Redesigning a minibinder against a YfbM family protein

The target is a YfbM family protein, or possibly one domain of it, with this sequence: MSLYFHLRAVPPPALRNSATWFQRLFEDDWDTVRRRLDRHLDEMLDQRYADQHALYAGQAQDGPQADVVLGGRPVTHPVPEHPPFLILTAAQVTRVADYLGSTGFETLWRALPATAPPEPEVHSILAAAHRDLTAFYTRTAKYGDAVVKCLLR

The starting binder has this sequence: MSKNKFISEEEFEKIIKELKKLAKIVEKSKDDSDDDEVKEALEEFIAAIQQVIYLLEEAYKLGNNYEYNLISSQGKSKLKKYYKKVLKKISK

The two are predicted to dock like this:
């Protein structure tokens, strides 16, 4: 698996930084970056990030359900043809954390359309990602941080 | 081989070509605008188009018909949202 969806907590003022700053956030060694930011929170989803998104959002385009994975304000990447960065403000992060904290995985799983259910082994993968995303967003919201997201190889 | 019903390569290439064409039109509109708020909205629209293109291309490479159709449906709705946002900025 060579493609991952990354989420990184940043102090809210960092959202005013350039697209080049966002590029370095993900291209530099994360241990070095987190020491510079005095931040420790990141999360990563594997190639099933689209399934994870569908679990929450369904067809919603706005609100915390849509913001968990693929939502956020897009910022053009400095390198042509690269996917954009996605940005959640601290307020949006708080709403996502509240949503995830109020939502049980089994409720979400049962709500998936019966006509195209994910394979059974996907259940454990999505459940683990749900737990990890809930912890990430809850902790990030506690610190009043924003989130920057990027698809990386 | 016959796994799932899936869009043809021709249909896929046409969709990507139209999205790239849209991105260029929006970029030209951004370059021509003197209004910073309109420019910002157009820049966000370009970035949203790039996201949709990238996700569709990755789903197509994987042969994942379910993921492709999901991204296509959500992409159409997302791009409509950003288009409406641009129109609101222009009308002010």
């Amino acid at each position: 698996m060579s493609l991952y969806f990354h989420l990184r907590a940043v102090p809210p003022p960092a959202l005013r930084n350039s697209a080049t700053w966002f590029q370095r956030l993900f291209e530099d060694d994360w241990d070095t970056v987190r020491r510079r930011l005095d931040r420790h929170l990141d999360e990563m989803l594997d190639q099933r990030y689209a399934d994870q998104h569908a679990l929450y959002a369904g067809q919603a385009q706005d609100g915390p359900q849509a913001d968990v994975v693929l939502g956020g304000r897009p910022v053009t990447h400095p390198v042509p043809e690269h996917p954009p960065f996605l940005i959640l403000t601290a307020a949006q992060v708080t709403r996502v954390a509240d949503y995830l904290g109020s939502t049980g995985f089994e409720t979400l799983w049962r709500a998936l359309p019966a006509t195209a259910p994910p394979e059974p082994e996907v259940h454990s993968i999505l459940a683990a990602a749900h737990r990890d995303l809930t912890a990430f967003y809850t902790r990030t919201a506690k610190y009043g941080d924003a989130v920057v997201k990027c698809l990386l190889r | 081989m016959s796994k799932n019903k899936f869009i043809s390569e021709e249909e896929f290439e046409k969709i990507i070509k139209e999205l790239k064409k849209l991105a260029k039109i929006v970029e030209k509109s951004k370059d021509d605008s003197d209004d910073d708020e309109v420019k910002e909205a157009l820049e966000e629209f370009i970035a949203a188009i790039q996201q949709v293109i990238y996700l569709l291309e990755e789903a197509y490479k994987l042969g994942n018909n379910y993921e492709y159709n999901l991204i296509s449906s959500q992409g159409k709705s997302k791009l409509k949202k950003y288009y409406k946002k641009v129109l609101k900025k222009i009308s002010k």

Every structure and change in binding described here is computed, and none has been measured.

The first variant changes the binder's Q51, in helix 2, to tryptophan (Q51W), and it ranks lower than the starting design. The glutamine hydrogen-bonds to the backbone of target L70 and rests against target P84 and L86. With tryptophan, the binder cannot be placed with confidence, so there are no new contacts to compare. The large ring may be hard to accommodate in this design. The starting design remains the running best.

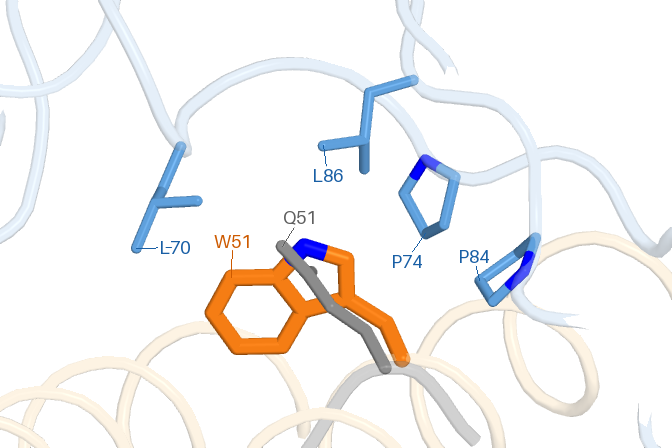
Q51W beside target L70, P74, P84 and L86, with the old side chain gray, the new one orange and target residues blue. Throughout, dashed lines are the polar contacts of just the one model drawn; the discussion ignores those that don't recur across predictions.

With S77Y, in binder helix 3, the modelled interface improves. Serine lies against target Q61, whereas tyrosine reaches both Q61 and D62 and hydrogen-bonds to D62. Binder S73 also gains a hydrogen bond to Q61. Tyrosine probably suits this polar loop because its ring offers a broad surface while its hydroxyl reaches the carboxylate. This variant becomes the running best.

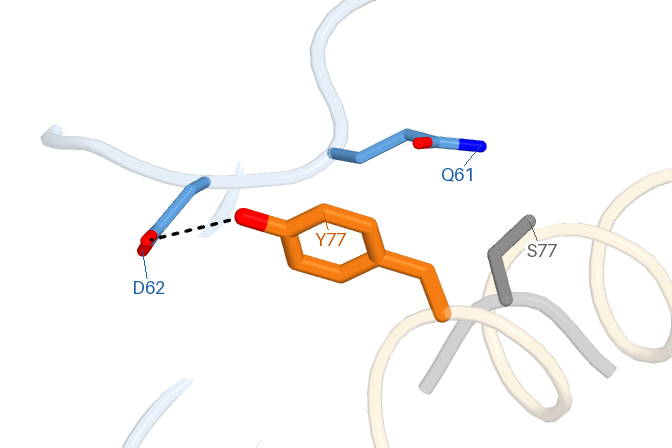
S77Y with target Q61 and D62.

Q51W is tried again, now alongside Y77, and predicted affinity increases. Tryptophan keeps the hydrogen bond to the target L70 backbone and the contact with L86, though it gives up P84. Its ring NH can replace the glutamine amide as a donor while presenting more nonpolar surface. The contacts do not explain the reversal, but Y77 may steady the binder enough for the ring to settle. An outcome can evidently depend on the rest of the design. W51 joins the running best.

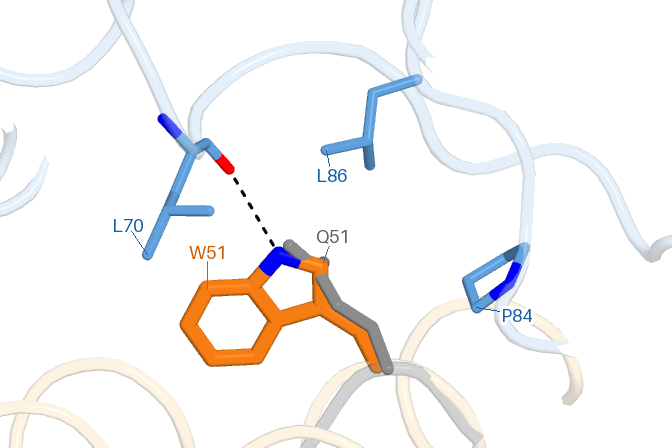
Q51W with target L70, P84 and L86.

Next comes E67I, in binder helix 3, a predicted gain. Glutamate touches target A50, and isoleucine touches both A50 and D51. Binder L70 picks up target A57, while binder E44 loses its packing against target R73. A nonpolar side chain plausibly suits this alanine-rich target helix, and removing a negative charge near D51 may also help. I67 is carried forward with Y77 and W51.

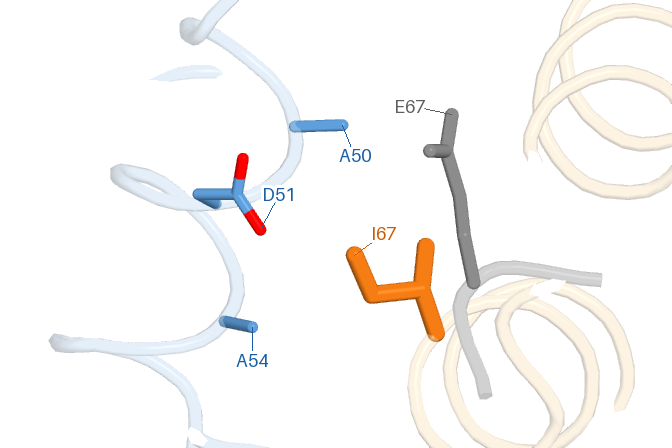
E67I with target A50, D51 and A54.

I71V, in the same binder helix, is predicted to bind much more weakly than the running best. Isoleucine only grazes target H53 and L70, and valine, one carbon smaller, keeps no lasting contact. Binder W51 gains target P84, and binder Y54 stops lying against target R153. These small shifts hardly account for so large a loss. Perhaps isoleucine fills a space that supports the neighbouring interface residues, so it stays.

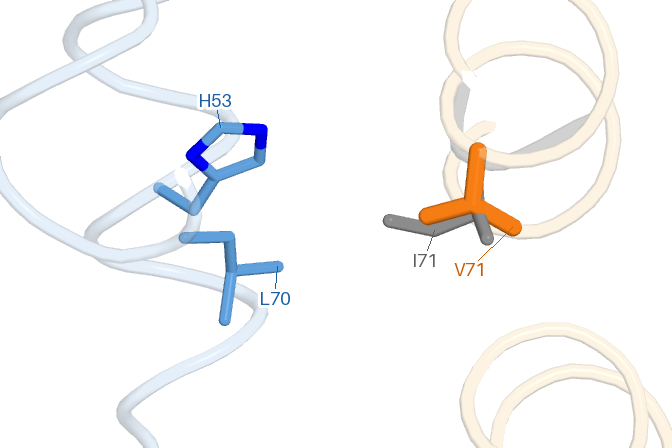
I71V with target H53 and L70.

Changing a binder loop with N64R leaves the ranking about level. Asparagine brushes target A116, while arginine forms a salt bridge with target D51. An exposed charge pair often yields little, since water already satisfies both partners, and that may be the case here. The change is not kept.

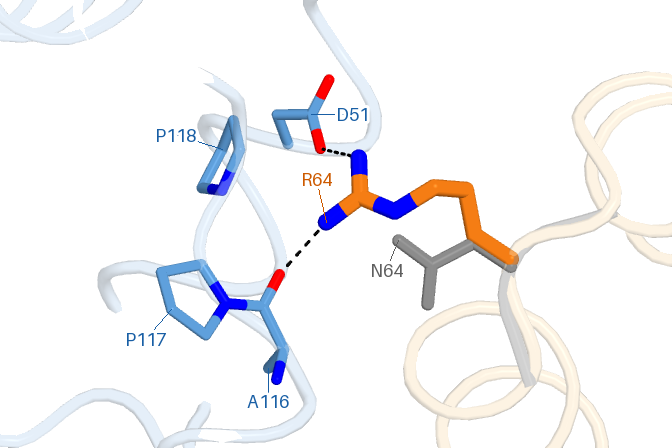
N64R with target D51, A116, P117 and P118.

K85E reverses a charge in binder helix 3, and predicted affinity is essentially unchanged. Neither lysine nor glutamate makes a persistent contact with the target, which probably explains the indifference. The running best keeps K85.

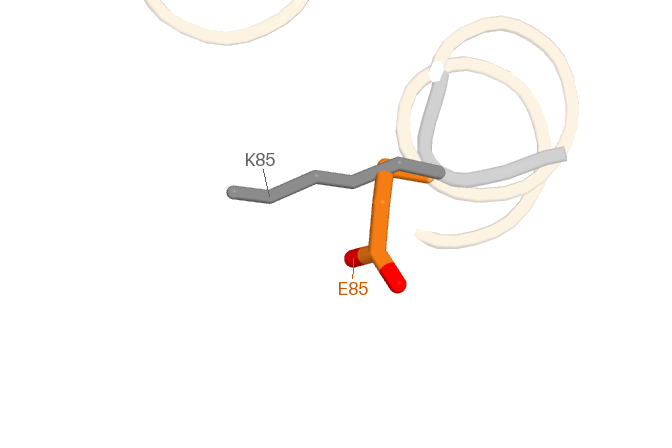
K85E, with no target residue close enough to be drawn.

A48Q, in binder helix 2, also ranks about the same. Glutamine settles against target P74, which alanine only skims. Binder E44 gains packing with target R73, and binder W51 with target F5 and P83, but binder A47 loses target V75. The added contacts bring no net benefit, and A48 stays.

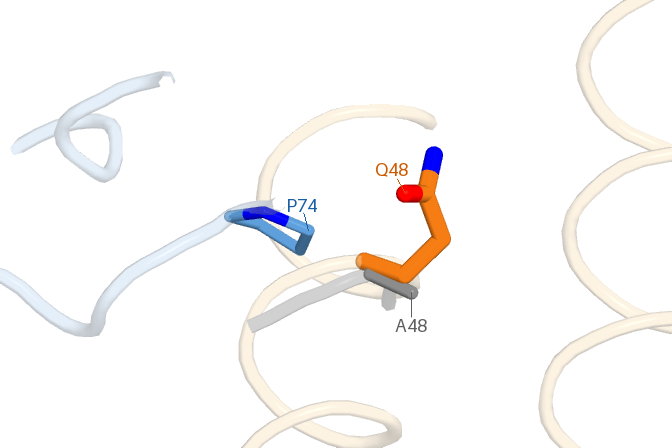
A48Q with target P74.

With L55Q, further along binder helix 2, the modelled interface holds steady. Glutamine leans on target L70 as leucine does, so a polar side chain of similar reach seems able to serve. Binder Y54 loses its packing with target R153, evidently at little overall cost. Leucine is retained.

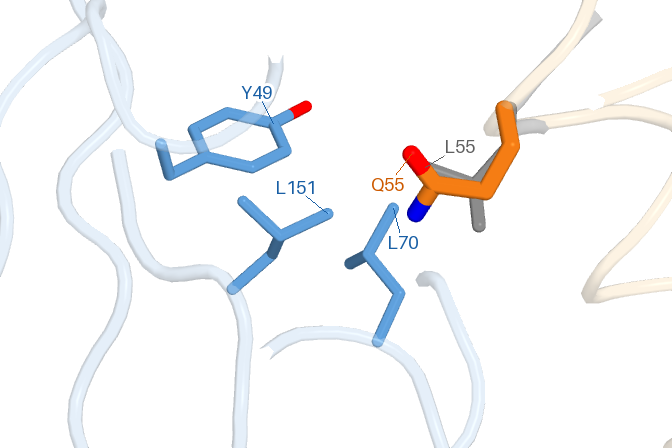
L55Q with target Y49, L70 and L151.

A47M, in binder helix 2, brings a large predicted loss. Alanine nestles against target P74, V75 and T76, and with methionine no reliable bound arrangement emerges. The likely reason is that the helix lies so close to the target here that a long side chain has nowhere to go. The change is dropped.

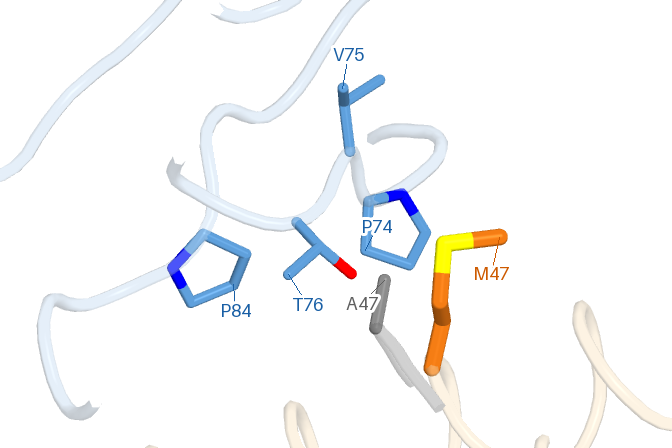
A47M with target P74, V75, T76 and P84.

S73G, in binder helix 3, makes no appreciable difference to the ranking. Serine hydrogen-bonds to target Q61, whereas glycine loses that bond and hardly meets Q61. The bond therefore seems dispensable, perhaps because binder Y77 already engages this loop. The running best is unchanged.

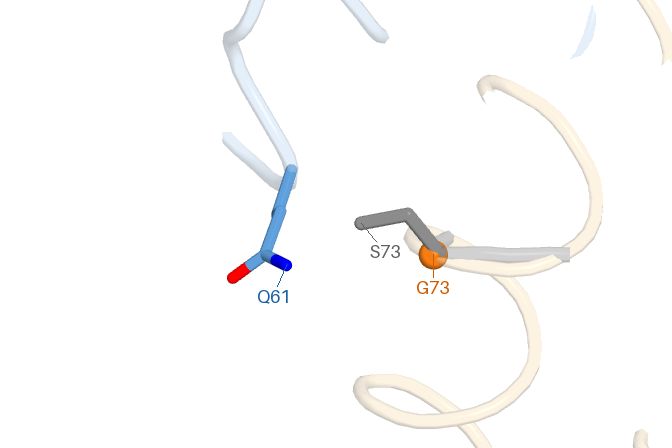
S73G with target Q61.

When the binder takes L55A, predicted affinity decreases. Alanine no longer reaches target L70. Elsewhere the binder loses the salt bridge from E44 to target R73, along with the contacts of Y66 with target A54 and I67 with target A50. A new hydrogen bond from binder Y54 to target Y49 and a contact between binder L70 and target G58 do not compensate. Since glutamine is tolerated here, reach seems to matter more than a purely nonpolar character. L55 stays.

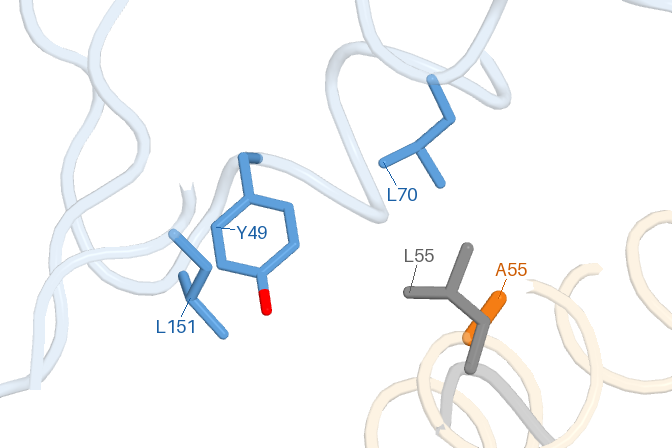
L55A with target Y49, L70 and L151.

I71P ranks far lower than the running best. In place of isoleucine's light contact with target H53 and L70, there is no trustworthy placement of the binder. Proline lacks a backbone NH and may distort helix 3. Valine also fares badly, however, so losing isoleucine's bulk could be part of the cause. The change is discarded.

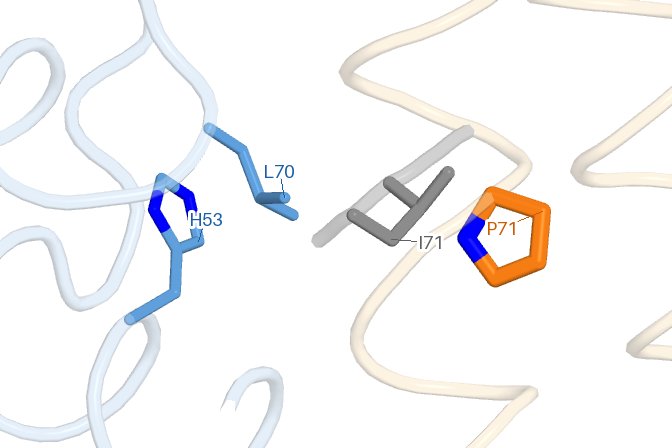
I71P with target H53 and L70.

With A47F, the modelled interface deteriorates sharply. Alanine's close fit against target P74, V75 and T76 again gives way to an uncertain binding position. A rigid ring and a flexible methionine give the same result, which suggests a lack of room. A47 is kept.

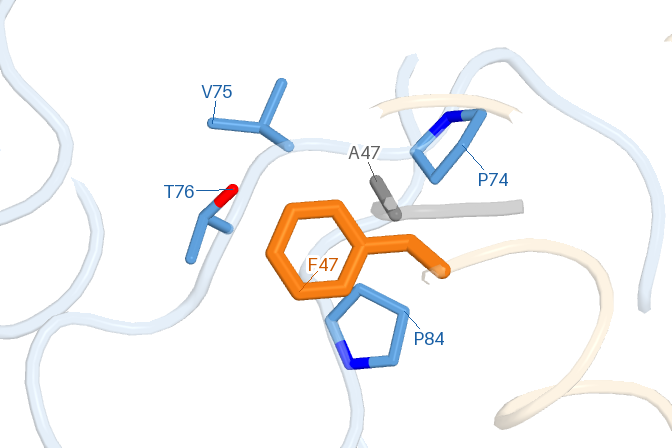
A47F with target P74, V75, T76 and P84.

Y82E, in binder helix 3, is predicted to bind far more weakly. Tyrosine rests on target P74, while glutamate finds no stable partner, even with target R73 nearby. Binder W51 gains target P84, and binder Y54 loses packing with target R153. Aromatic rings sit well against proline, and removing that pairing probably drives the loss. Tyrosine remains.

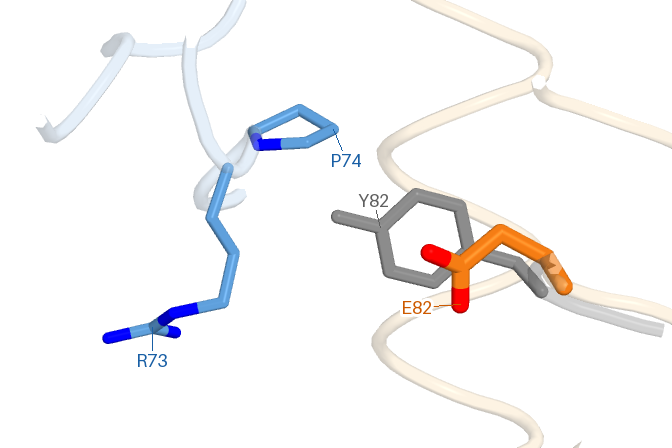
Y82E with target R73 and P74.

Q50I, in binder helix 2, gives a predicted loss. Glutamine lightly touches target T76, H77 and P84, and isoleucine just as lightly touches target H82 and P84. Binder W51 gains target P84, and binder K78 hydrogen-bonds to the target G72 backbone, while binder Y54 again loses packing with R153. The contacts offer no clear explanation, though glutamine may better suit this partly polar edge. The change is not adopted.

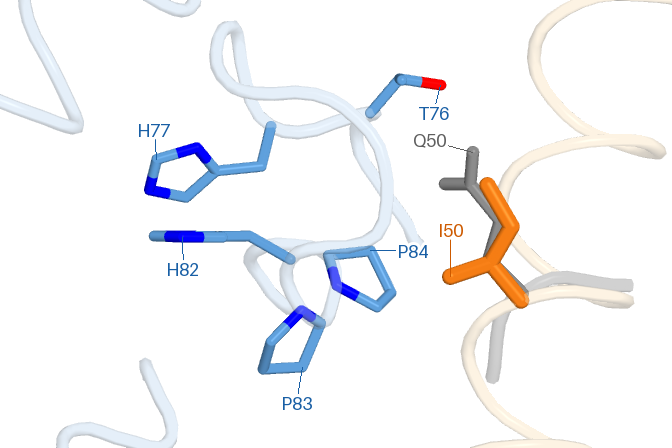
Q50I with target T76, H77, H82, P83 and P84.

The best design overall carries S77Y, Q51W and E67I. It ranks far higher than the starting design, and its interface is predicted with confidence. Its sequence is: MSKNKFISEEEFEKIIKELKKLAKIVEKSKDDSDDDEVKEALEEFIAAIQWVIYLLEEAYKLGNNYIYNLISSQGKYKLKKYYKKVLKKISK

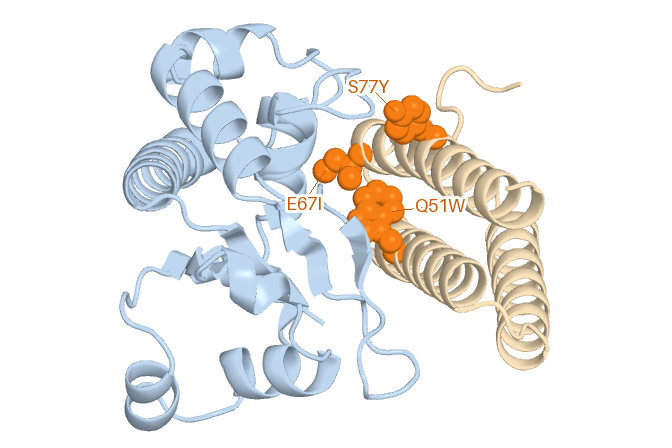
The whole final complex, with the target pale blue, the binder pale orange and the side chains that differ from the start shown as orange spheres.

The predictions favor a binder that meets this target with two helices. On helix 2, they favor a small residue at 47 against target P74 to T76, glutamine over isoleucine at 50, and enough length at 55 to reach target L70. Tryptophan is favored at 51, bonded to the target L70 backbone, but only with Y77 in place. On helix 3, they favor nonpolar isoleucine at 67 beside target A50 and D51, isoleucine at 71, tyrosine at 77 for target Q61 and D62, and an aromatic ring at 82 on target P74. Binder E43, E44, Y54, Y66, L70 and Q74 also contribute contacts, although their importance is untested.

The predictions disfavor bulk at 47, alanine at 55, valine or proline at 71, and glutamate at 82. The changes tried at 48, 64, 73 and 85 make little predicted difference, so a new contact is not always a gain, just as a faint one, like that of I71, is not always safe to remove.